# Walking the interface between a two-helix minibinder and a DUF6705 protein

An arginine next to a phenylalanine, in a loop of the target, gives this site its character: one offers a positive charge, the other a greasy aromatic face. The target is a DUF6705 domain-containing protein from Elizabethkingia, and the binder is a small helical protein. The structures and the binding outcomes described here are all computed predictions, not laboratory results.

Target sequence: MKRIIFLTILLVNLYTKAQTIPLSQYFDNKSSGVYMKDMENVLPLFEGKWTANFNDNKITLVLKKFKKFPIKATRFSDLSYDRDVLLMTYTIKDSRGKLLYSTVDRKITSPYSIISSAAVLSPEKRVLFEYDGEECPATNGSIFFTYIDSTHIQWELKLMCNIGANIECKKFGNAKLFPLRVPELIFTKQ

Starting binder sequence: MSPEDRRALKEIMTDLMVRFFKVADQLPPGQRKEYKKIADPVIDILLSVFHEFIKLLDKIDKEREQ

Modelled complex:
């Protein structure tokens, strides 16, 4: 009797260890202490160095995977959990090679790092980033990367800001420096 | 507001958009087009409202710092 009860308690404890959930299904079972793991290996498809051209500017993008990145509770979210993420850094250069903008100094530990917020497995494999507009606040929105093949990913920005004047961009060098008014842009792996 | 607070707020919009993707994924391809015609404008409105909400929170935080 006591040995059976003890074995049952041990089995329950082993079974109830901290949960790991698939990154692509995170919102159904998200709770404090979970690990949102990229079990379907979506994030590695986007890793690497990618280039695209827009308005005679060259955009160089670097995506790097980090495992088990800690997401801390804030005043707006009580959840504290770990998540696999991509770190995004990029440069924009003009046709002469002059550096116009860069985030390459931002490490994963920076509070201003641009990290992925979600991965989607179907119908198409996607990674999402929340983007604060950086050089031009009017380009605040959500960046979607869609996997095309081993050497091509599609970029799309869905804007949060609907400001007709676009005044802030004009002050800081305007929208022609940003790929962000082009809803679809193809990046090629370097 | 802090960068961490801003990230947490903006990830609410990520959660919303992932839900729209999941609904679309569960529909037959022929129905996805009609779903997107309704969902896309709804998403745009929600993003615009949330953008104004973030701006208000930033203003409140700046006033508290004074």
């Amino acid at each position: 009797m006591k040995r059976i009860i003890f074995l049952t308690i041990l089995l329950v404890n082993l079974y109830t260890k901290a949960q790991t959930i698939p990154l692509s299904q995170y919102f159904d079972n998200k709770s404090s202490g979970v690990y949102m793991k990229d079990m379907e290996n979506v994030l590695p498809l986007f890793e690497g160095k990618w280039t695209a051209n827009f308005n005679d500017n060259k955009i160089t993008l670097v995506l790097k995977k980090f495992k088990k990145f800690p997401i801390k509770a804030t005043r707006f979210s009580d959840l504290s959990y770990d998540r696999d993420v991509l770190l995004m850094t990029y440069t924009i250069k003009d046709s002469r090679g002059k550096l116009l903008y860069s985030t390459v100094d931002r490490k994963i530990t920076s509070p201003y790092s641009i990290i992925s917020s979600a991965a989607v497995l179907s119908p198409e494999k996607r990674v999402l980033f929340e983007y604060d507009g950086e050089e031009c606040p009017a380009t605040n929105g959500s960046i979607f990367f869609t996997y095309i093949d081993s050497t091509h990913i599609q970029w799309e920005l869905k804007l949060m800001c609907n400001i007709g004047a676009n005044i802030e961009c004009k002050k800081f060098g305007n929208a022609k420096l940003f790929p962000l008014r082009v809803p679809e842009l193809i990046f090629t792996k370097q | 507001m802090s960068p961490e607070d801003r990230r947490a707020l903006k990830e609410i919009m990520t959660d919303l958009m992932v839900r729209f993707f999941k609904v679309a994924d569960q529909l037959p391809p022929g129905q996805r087009k009609e779903y997107k015609k309704i969902a896309d404008p709804v998403i745009d409105i929600l993003l615009s409202v949330f953008h104004e909400f973030i701006k208000l929170l930033d203003k409140i935080d700046k006033e508290r710092e004074q």

The pair is the target's Arg75 and Phe76. In the starting model, binder Asp5 (helix 1) and Asp61 (helix 2) both form salt bridges with Arg75, while binder Leu9 and Leu57 rest against Phe76. Further along helix 1, the binder meets target strands carrying Arg83, Ser117 and Glu130, then the aromatic Phe27 and Phe144. Helix 2 lies near the target's Lys158 and Met160. Each mutant below is built on the running best and compared with it.

## Glu11Met/Met17Val

Both positions are on helix 1. Glu11 forms a salt bridge with the target's Arg83 and sits against Ser117; Met17 covers Ser142 and Phe144. The mutant is predicted to bind worse, so the starting design remains the running best. Met11 still lies over Arg83 and Ser117 but has no charge to pair with the arginine, and Val17 only grazes Leu128 and Phe144. The lost salt bridge and the thinner nonpolar contact may both contribute.

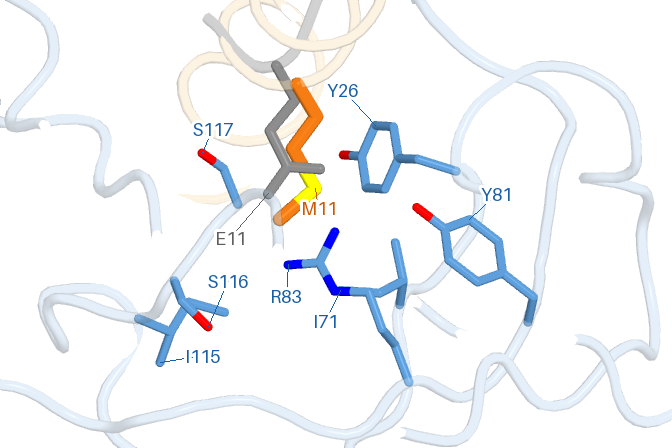
Glu11Met beside the target's Arg83 and Ser117, with the old side chain in gray, the new one in orange and the target's residues in blue. Here and below, any dashes link polar atoms that lie close in one sampled model; the text follows the consensus of the predictions, so the two can differ.

## Leu16Ile/His51Gly

Leu16, on helix 1, has no steady contact with the target. His51, on helix 2, sits against the target's Met160 and Cys161. Predicted affinity rises, and both substitutions enter the running best. Gly51 has only a slight contact with Met160, while binder Met13 now reaches Met160 and binder Lys55 forms a salt bridge with the target's Glu168. The contacts do not clearly explain the gain, since the substituted positions themselves add none.

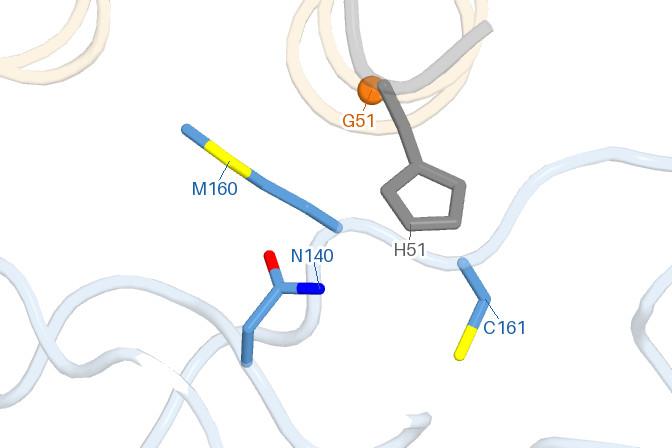
His51Gly near the target's Met160 and Cys161.

## Asp15Gly/Arg19Lys/Gly51His/Lys55Glu

On helix 1, Asp15 hydrogen-bonds to the target's Tyr26 and pairs with its Lys30, and Arg19 lies on Phe27. On helix 2, Gly51 brushes Met160 and Lys55 pairs with Glu168. Predicted affinity is essentially unchanged, and the running best stays as it was. Gly15 gives up the polar contacts, Lys19 forms a salt bridge with the target's Asp28, His51 regains Met160 and Cys161, and Glu55 touches nothing steadily. Gains and losses may simply offset one another.

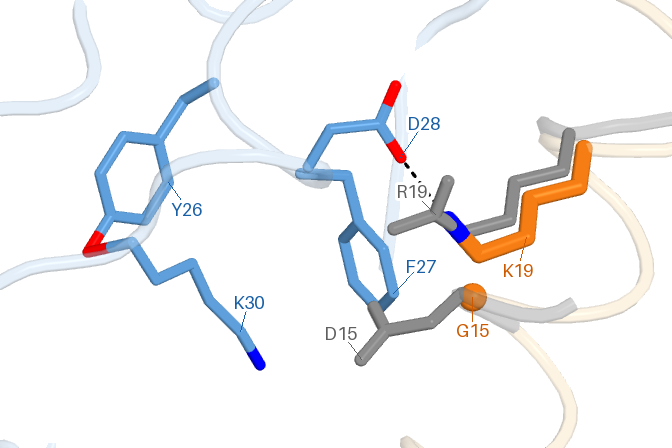
Asp15Gly and Arg19Lys near the target's Tyr26, Phe27, Asp28 and Lys30.

## Lys10Arg/Ser48Leu

Lys10, on helix 1, forms a salt bridge with the target's Asp132, hydrogen-bonds to the backbone of Tyr131 and Gly141, and rests on Glu130 and Met160. Ser48, on helix 2, hydrogen-bonds to the backbone of Cys161. This mutant is predicted to bind about as well as the running best, which is kept. Arg10 retains the Asp132 salt bridge and hydrogen-bonds to Asn140 instead; Leu48 covers Cys161. Keeping the positive charge at position 10 probably preserves much of the interaction.

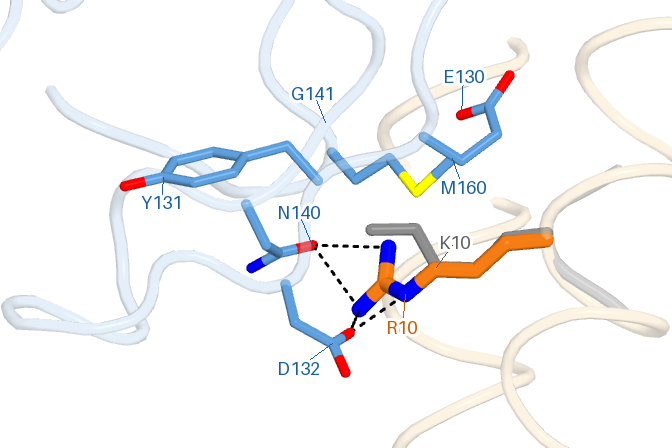
Lys10Arg among the target's Glu130, Asp132, Asn140 and Met160.

## Arg7Glu/Val18Leu/Asp25Asn/Asp61Gln

Three of these positions are on helix 1. Arg7 hydrogen-bonds to the side chain and backbone of the target's Ser113 and covers Ile115; Val18 sits on Phe27; Asp25 hydrogen-bonds to Ser122 and touches Pro123. On helix 2, Asp61 pairs with Arg75. Predicted affinity falls sharply, and none of the four is kept. Glu7 merely skims Thr74, Asn25 keeps only Pro123, and Gln61 exchanges its salt bridge for a hydrogen bond. Leu18 gains contacts with Tyr26, Ala118 and Leu128, evidently not enough to compensate. The lost polar and charged contacts are a likely cause, but the mutant cannot say which matters most.

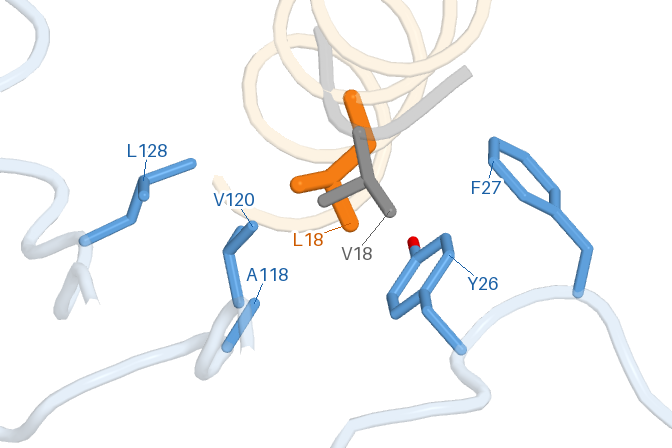
Val18Leu against the target's Tyr26, Phe27, Ala118 and Leu128.

## Arg7Trp/Asp15Asn

Arg7 again starts with its hydrogen bonds to the target's Ser113 and its contact with Ile115, and Asp15 with its hydrogen bond to Tyr26 and salt bridge with Lys30. The mutant is predicted to bind worse and is set aside. Trp7 spreads over the target's Ile71, Arg83, Ile115 and Ser117, yet it makes no hydrogen bond to Ser113. Asn15 lies on Tyr26 and Phe27 without the charge pairing. Added aromatic surface apparently does not repay the polar contacts lost across the pair.

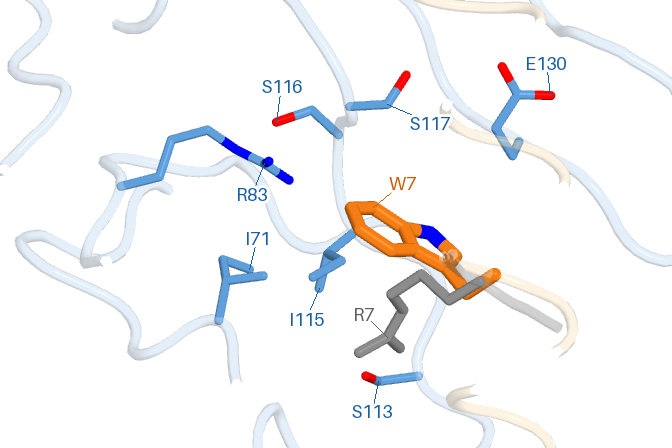
Arg7Trp near the target's Ile71, Arg83, Ser113 and Ile115.

## Asp5Glu/Asp15Gly/Asp25Ala/Lys55Glu

Asp5 pairs with the target's Arg75 and touches Phe76. Asp15 holds Tyr26 and Lys30, Asp25 hydrogen-bonds to Ser122 and sits on Pro123, and Lys55 pairs with Glu168. This mutant is predicted to bind better, so all four substitutions join the running best. Glu5 keeps the salt bridge and also reaches Thr74. Gly15 barely meets Tyr26 and Phe27, Ala25 still covers Ser122 and Pro123, and Glu55 only brushes Asn140. The longer acid at position 5 may help, though the four changes are not separated.

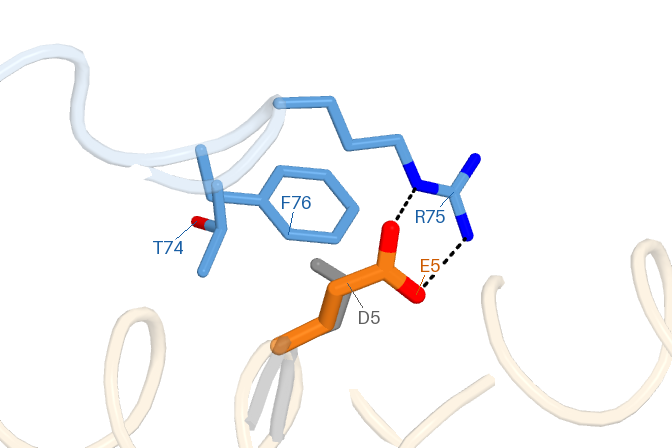
Asp5Glu beside the target's Thr74, Arg75 and Phe76.

## Arg7Pro/Glu11Gln

In the running best, Arg7 still hydrogen-bonds to the target's Ser113 and covers Ile115, while Glu11 pairs with Arg83 and sits on Ser117. Predicted affinity falls, and the running best does not change. Pro7 has no steady contact with the target. Gln11 turns to Tyr26, hydrogen-bonding to it, and keeps Ser117, but it carries no charge to match Arg83. Losing both sets of polar contacts plausibly accounts for the decline.

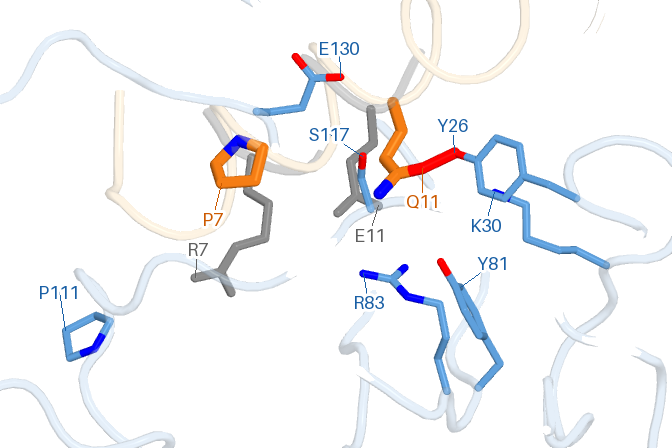
Arg7Pro and Glu11Gln near the target's Tyr26, Arg83 and Ser117.

## Leu47Met/Ser48Pro

These neighbors are on helix 2. Leu47 rests on the target's Lys158 and Met160, and Ser48 has faint contact with Met160 and Asn162. The model predicts no real change in binding, and the running best stands. Met47 extends to Ser142 and Leu159 while keeping Lys158 and Met160; Pro48 makes only light contact with Leu159, Met160 and Cys161. Methionine is also nonpolar, which may be why the exchange is tolerated.

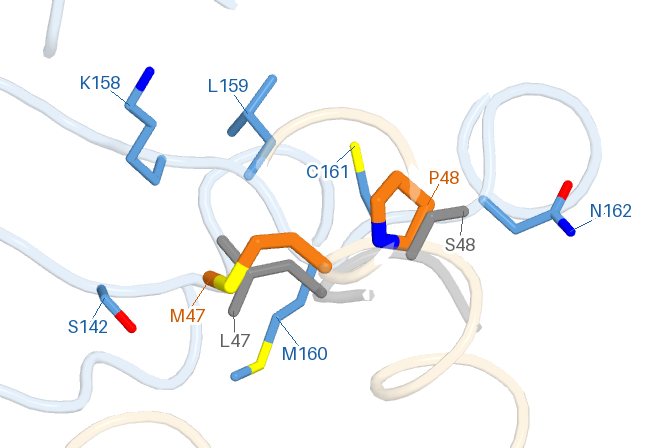
Leu47Met and Ser48Pro near the target's Lys158, Leu159 and Met160.

## Glu5Asn/Thr14Glu/Gly15Asp/Arg19Leu

All four positions are on helix 1. Glu5 pairs with the target's Arg75; Thr14 hydrogen-bonds to Ser117 and Glu130; Gly15 just touches Tyr26 and Phe27; Arg19 covers Phe27 and pairs with Asp28. The mutant is predicted to bind far worse, and nothing is carried forward. Asn5 and Leu19 lose their salt bridges, and Glu14 brings a negative charge close to the target's Glu130. Asp15 does recover a hydrogen bond to Tyr26. Poorer charge matching is the probable theme, with no single substitution to blame.

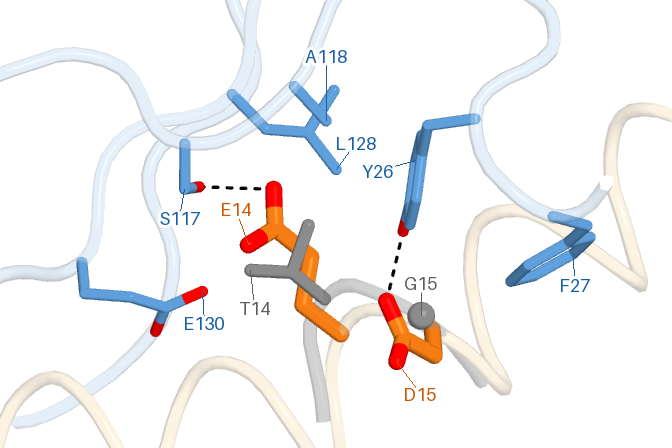
Thr14Glu and Gly15Asp near the target's Tyr26, Phe27, Ser117 and Glu130.

## Ala8His/Met17Trp

On helix 1, Ala8 lightly touches the target's Thr74, Phe76 and Ser77, and Met17 covers Ser142 and Phe144. Predicted affinity holds level, so the running best is retained. His8 sits more firmly on Phe76 and Ser77. Trp17 hydrogen-bonds to Ser142 and lies on Phe144 and Lys158, but binder Ile43 and Asp44 lose their contacts with Lys158. The new contacts may be cancelled by those losses.

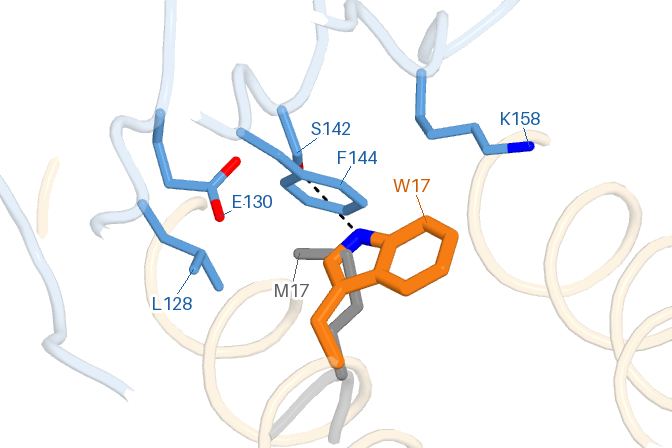
Met17Trp near the target's Ser142, Phe144 and Lys158.

## Ala25Asp/Ser48Pro

Ala25, near the end of helix 1, lies on the target's Ser122 and Pro123; Ser48, on helix 2, has only light contact with Met160 and Asn162. The prediction barely moves, and the running best is unchanged. Asp25 restores the hydrogen bond to Ser122 while still covering both residues, and Pro48 again touches its surroundings lightly. The regained hydrogen bond brings no visible benefit in this pairing.

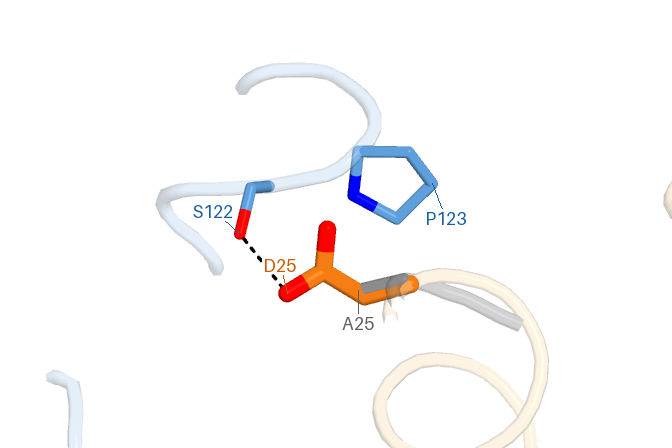
Ala25Asp beside the target's Ser122 and Pro123.

## Glu4Lys/Thr14Arg

Glu4, on helix 1, slightly touches the target's Thr74 and Pro111. Thr14 hydrogen-bonds to Ser117 and Glu130. Predicted affinity drops by a large margin, and the running best remains. Lys4 still only skims Thr74. Arg14 lies over Phe27, Glu130 and Ser142, but both threonine hydrogen bonds are gone. Even a charge opposite to Glu130 does not rescue the mutant; the larger side chain may suit this spot poorly.

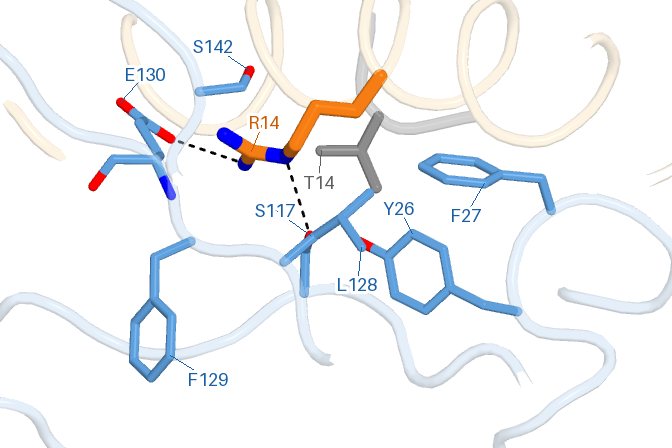
Thr14Arg near the target's Phe27, Ser117, Glu130 and Ser142.

## Met17Ile/Pro41Lys

Met17 sits on the target's Ser142 and Phe144; Pro41, on helix 2, has no steady contact. The mutant is predicted to bind better, and both substitutions enter the running best. Ile17 keeps Phe144 but leaves Ser142, and Lys41 makes no steady contact. Elsewhere, binder Lys36 pairs with the target's Glu124 and Leu47 reaches Leu159, while binder Arg6 loses its salt bridge with Asp132. A compact nonpolar residue may suit Phe144, but the contacts cannot divide the gain between the two changes.

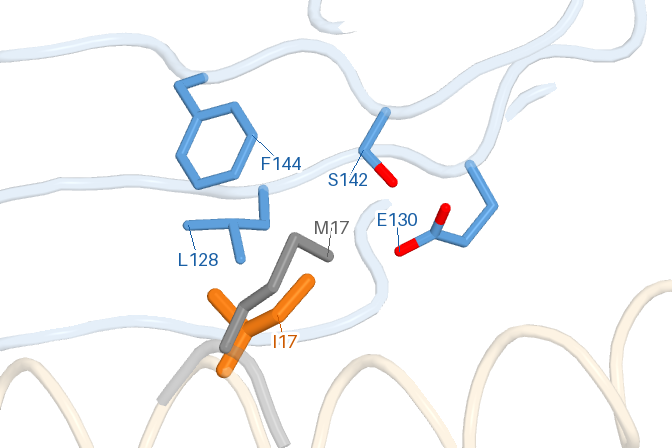
Met17Ile near the target's Leu128, Ser142 and Phe144.

## Ser48Leu/Arg64Lys

Both positions are on helix 2. Ser48 lightly touches the target's Met160, and Arg64 lies close to Arg75, like charge near like charge. Predicted affinity stays about the same, and the running best is kept. Leu48 covers Leu159, Met160 and Cys161, while Lys64 has no steady contact. The extra nonpolar contact may be offset by binder Leu47 losing Leu159.

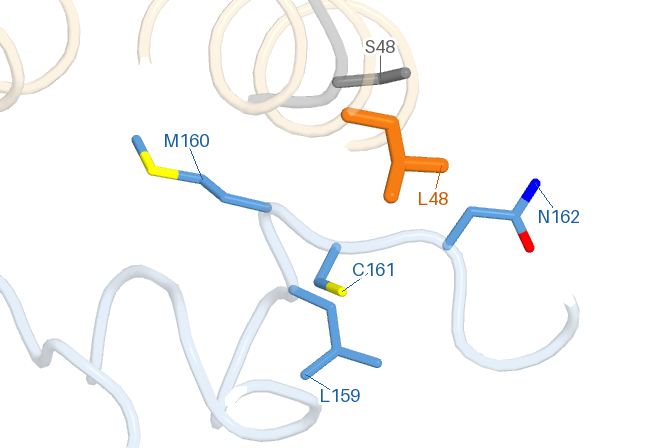
Ser48Leu near the target's Leu159, Met160 and Cys161.

## Leu9Glu/Ala25Gly

On helix 1, Leu9 rests on the target's Phe76, and Ala25 covers Ser122 and Pro123. This mutant is predicted to bind worse, so neither substitution is adopted. Glu9 remains against Phe76 but places a charge where a nonpolar side chain had been, and Gly25 hardly touches its two neighbors. Binder Leu57 also loses Phe76. Weaker nonpolar contact is a reasonable explanation for the pair.

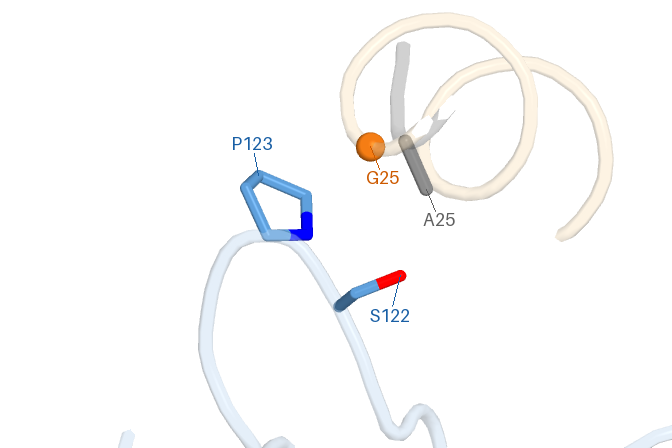
Ala25Gly beside the target's Ser122 and Pro123.

## The overall best design

The best design is the Met17Ile/Pro41Lys mutant. Relative to the start it carries Asp5Glu, Asp15Gly, Leu16Ile, Met17Ile, Asp25Ala, Pro41Lys, His51Gly and Lys55Glu, and its predicted affinity is far higher.

Best binder sequence: MSPEERRALKEIMTGIIVRFFKVAAQLPPGQRKEYKKIADKVIDILLSVFGEFIELLDKIDKEREQ

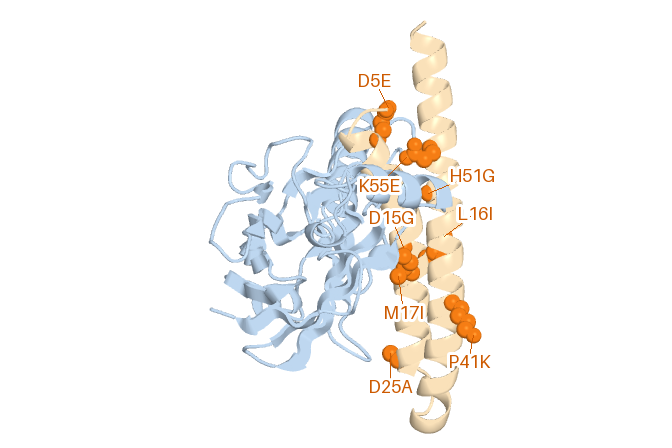
The whole complex, with the target in pale blue, the binder in pale orange and the side chains that differ from the start as orange spheres.

## What this target wants from a binder

The predictions favor a helix 1 that matches the target's charges at one end and covers its nonpolar patches along the way. An acid at position 5 suits the target's Arg75, and glutamate is in the best design. Arginine at position 7, hydrogen-bonding to Ser113, and glutamate at position 11, paired with Arg83, look worth keeping: every replacement tried there belongs to a mutant predicted to bind worse, though always alongside other changes. Threonine at position 14 follows the same pattern, with both larger, charged replacements in mutants that fall far behind.

Position 9 favors a nonpolar side chain against Phe76, and position 17 favors isoleucine against Phe144, with tryptophan tolerated. At position 10, a positive charge facing Asp132 is the common feature of both residues that hold up. A positive residue at position 19 can serve Phe27 and Asp28.

Other positions are more forgiving. Position 25 accepts alanine or aspartate, position 47 accepts leucine or methionine, and position 48 tolerates serine, leucine or proline. Position 15 does well as glycine, so a hydrogen bond to Tyr26 seems dispensable there. What the predictions advise against is removing charge partners from Arg75 and Arg83, placing a charge on Phe76, or trading Arg7's polar contacts for bulk. Because most substitutions were modelled in groups, these remain preferences to test one at a time.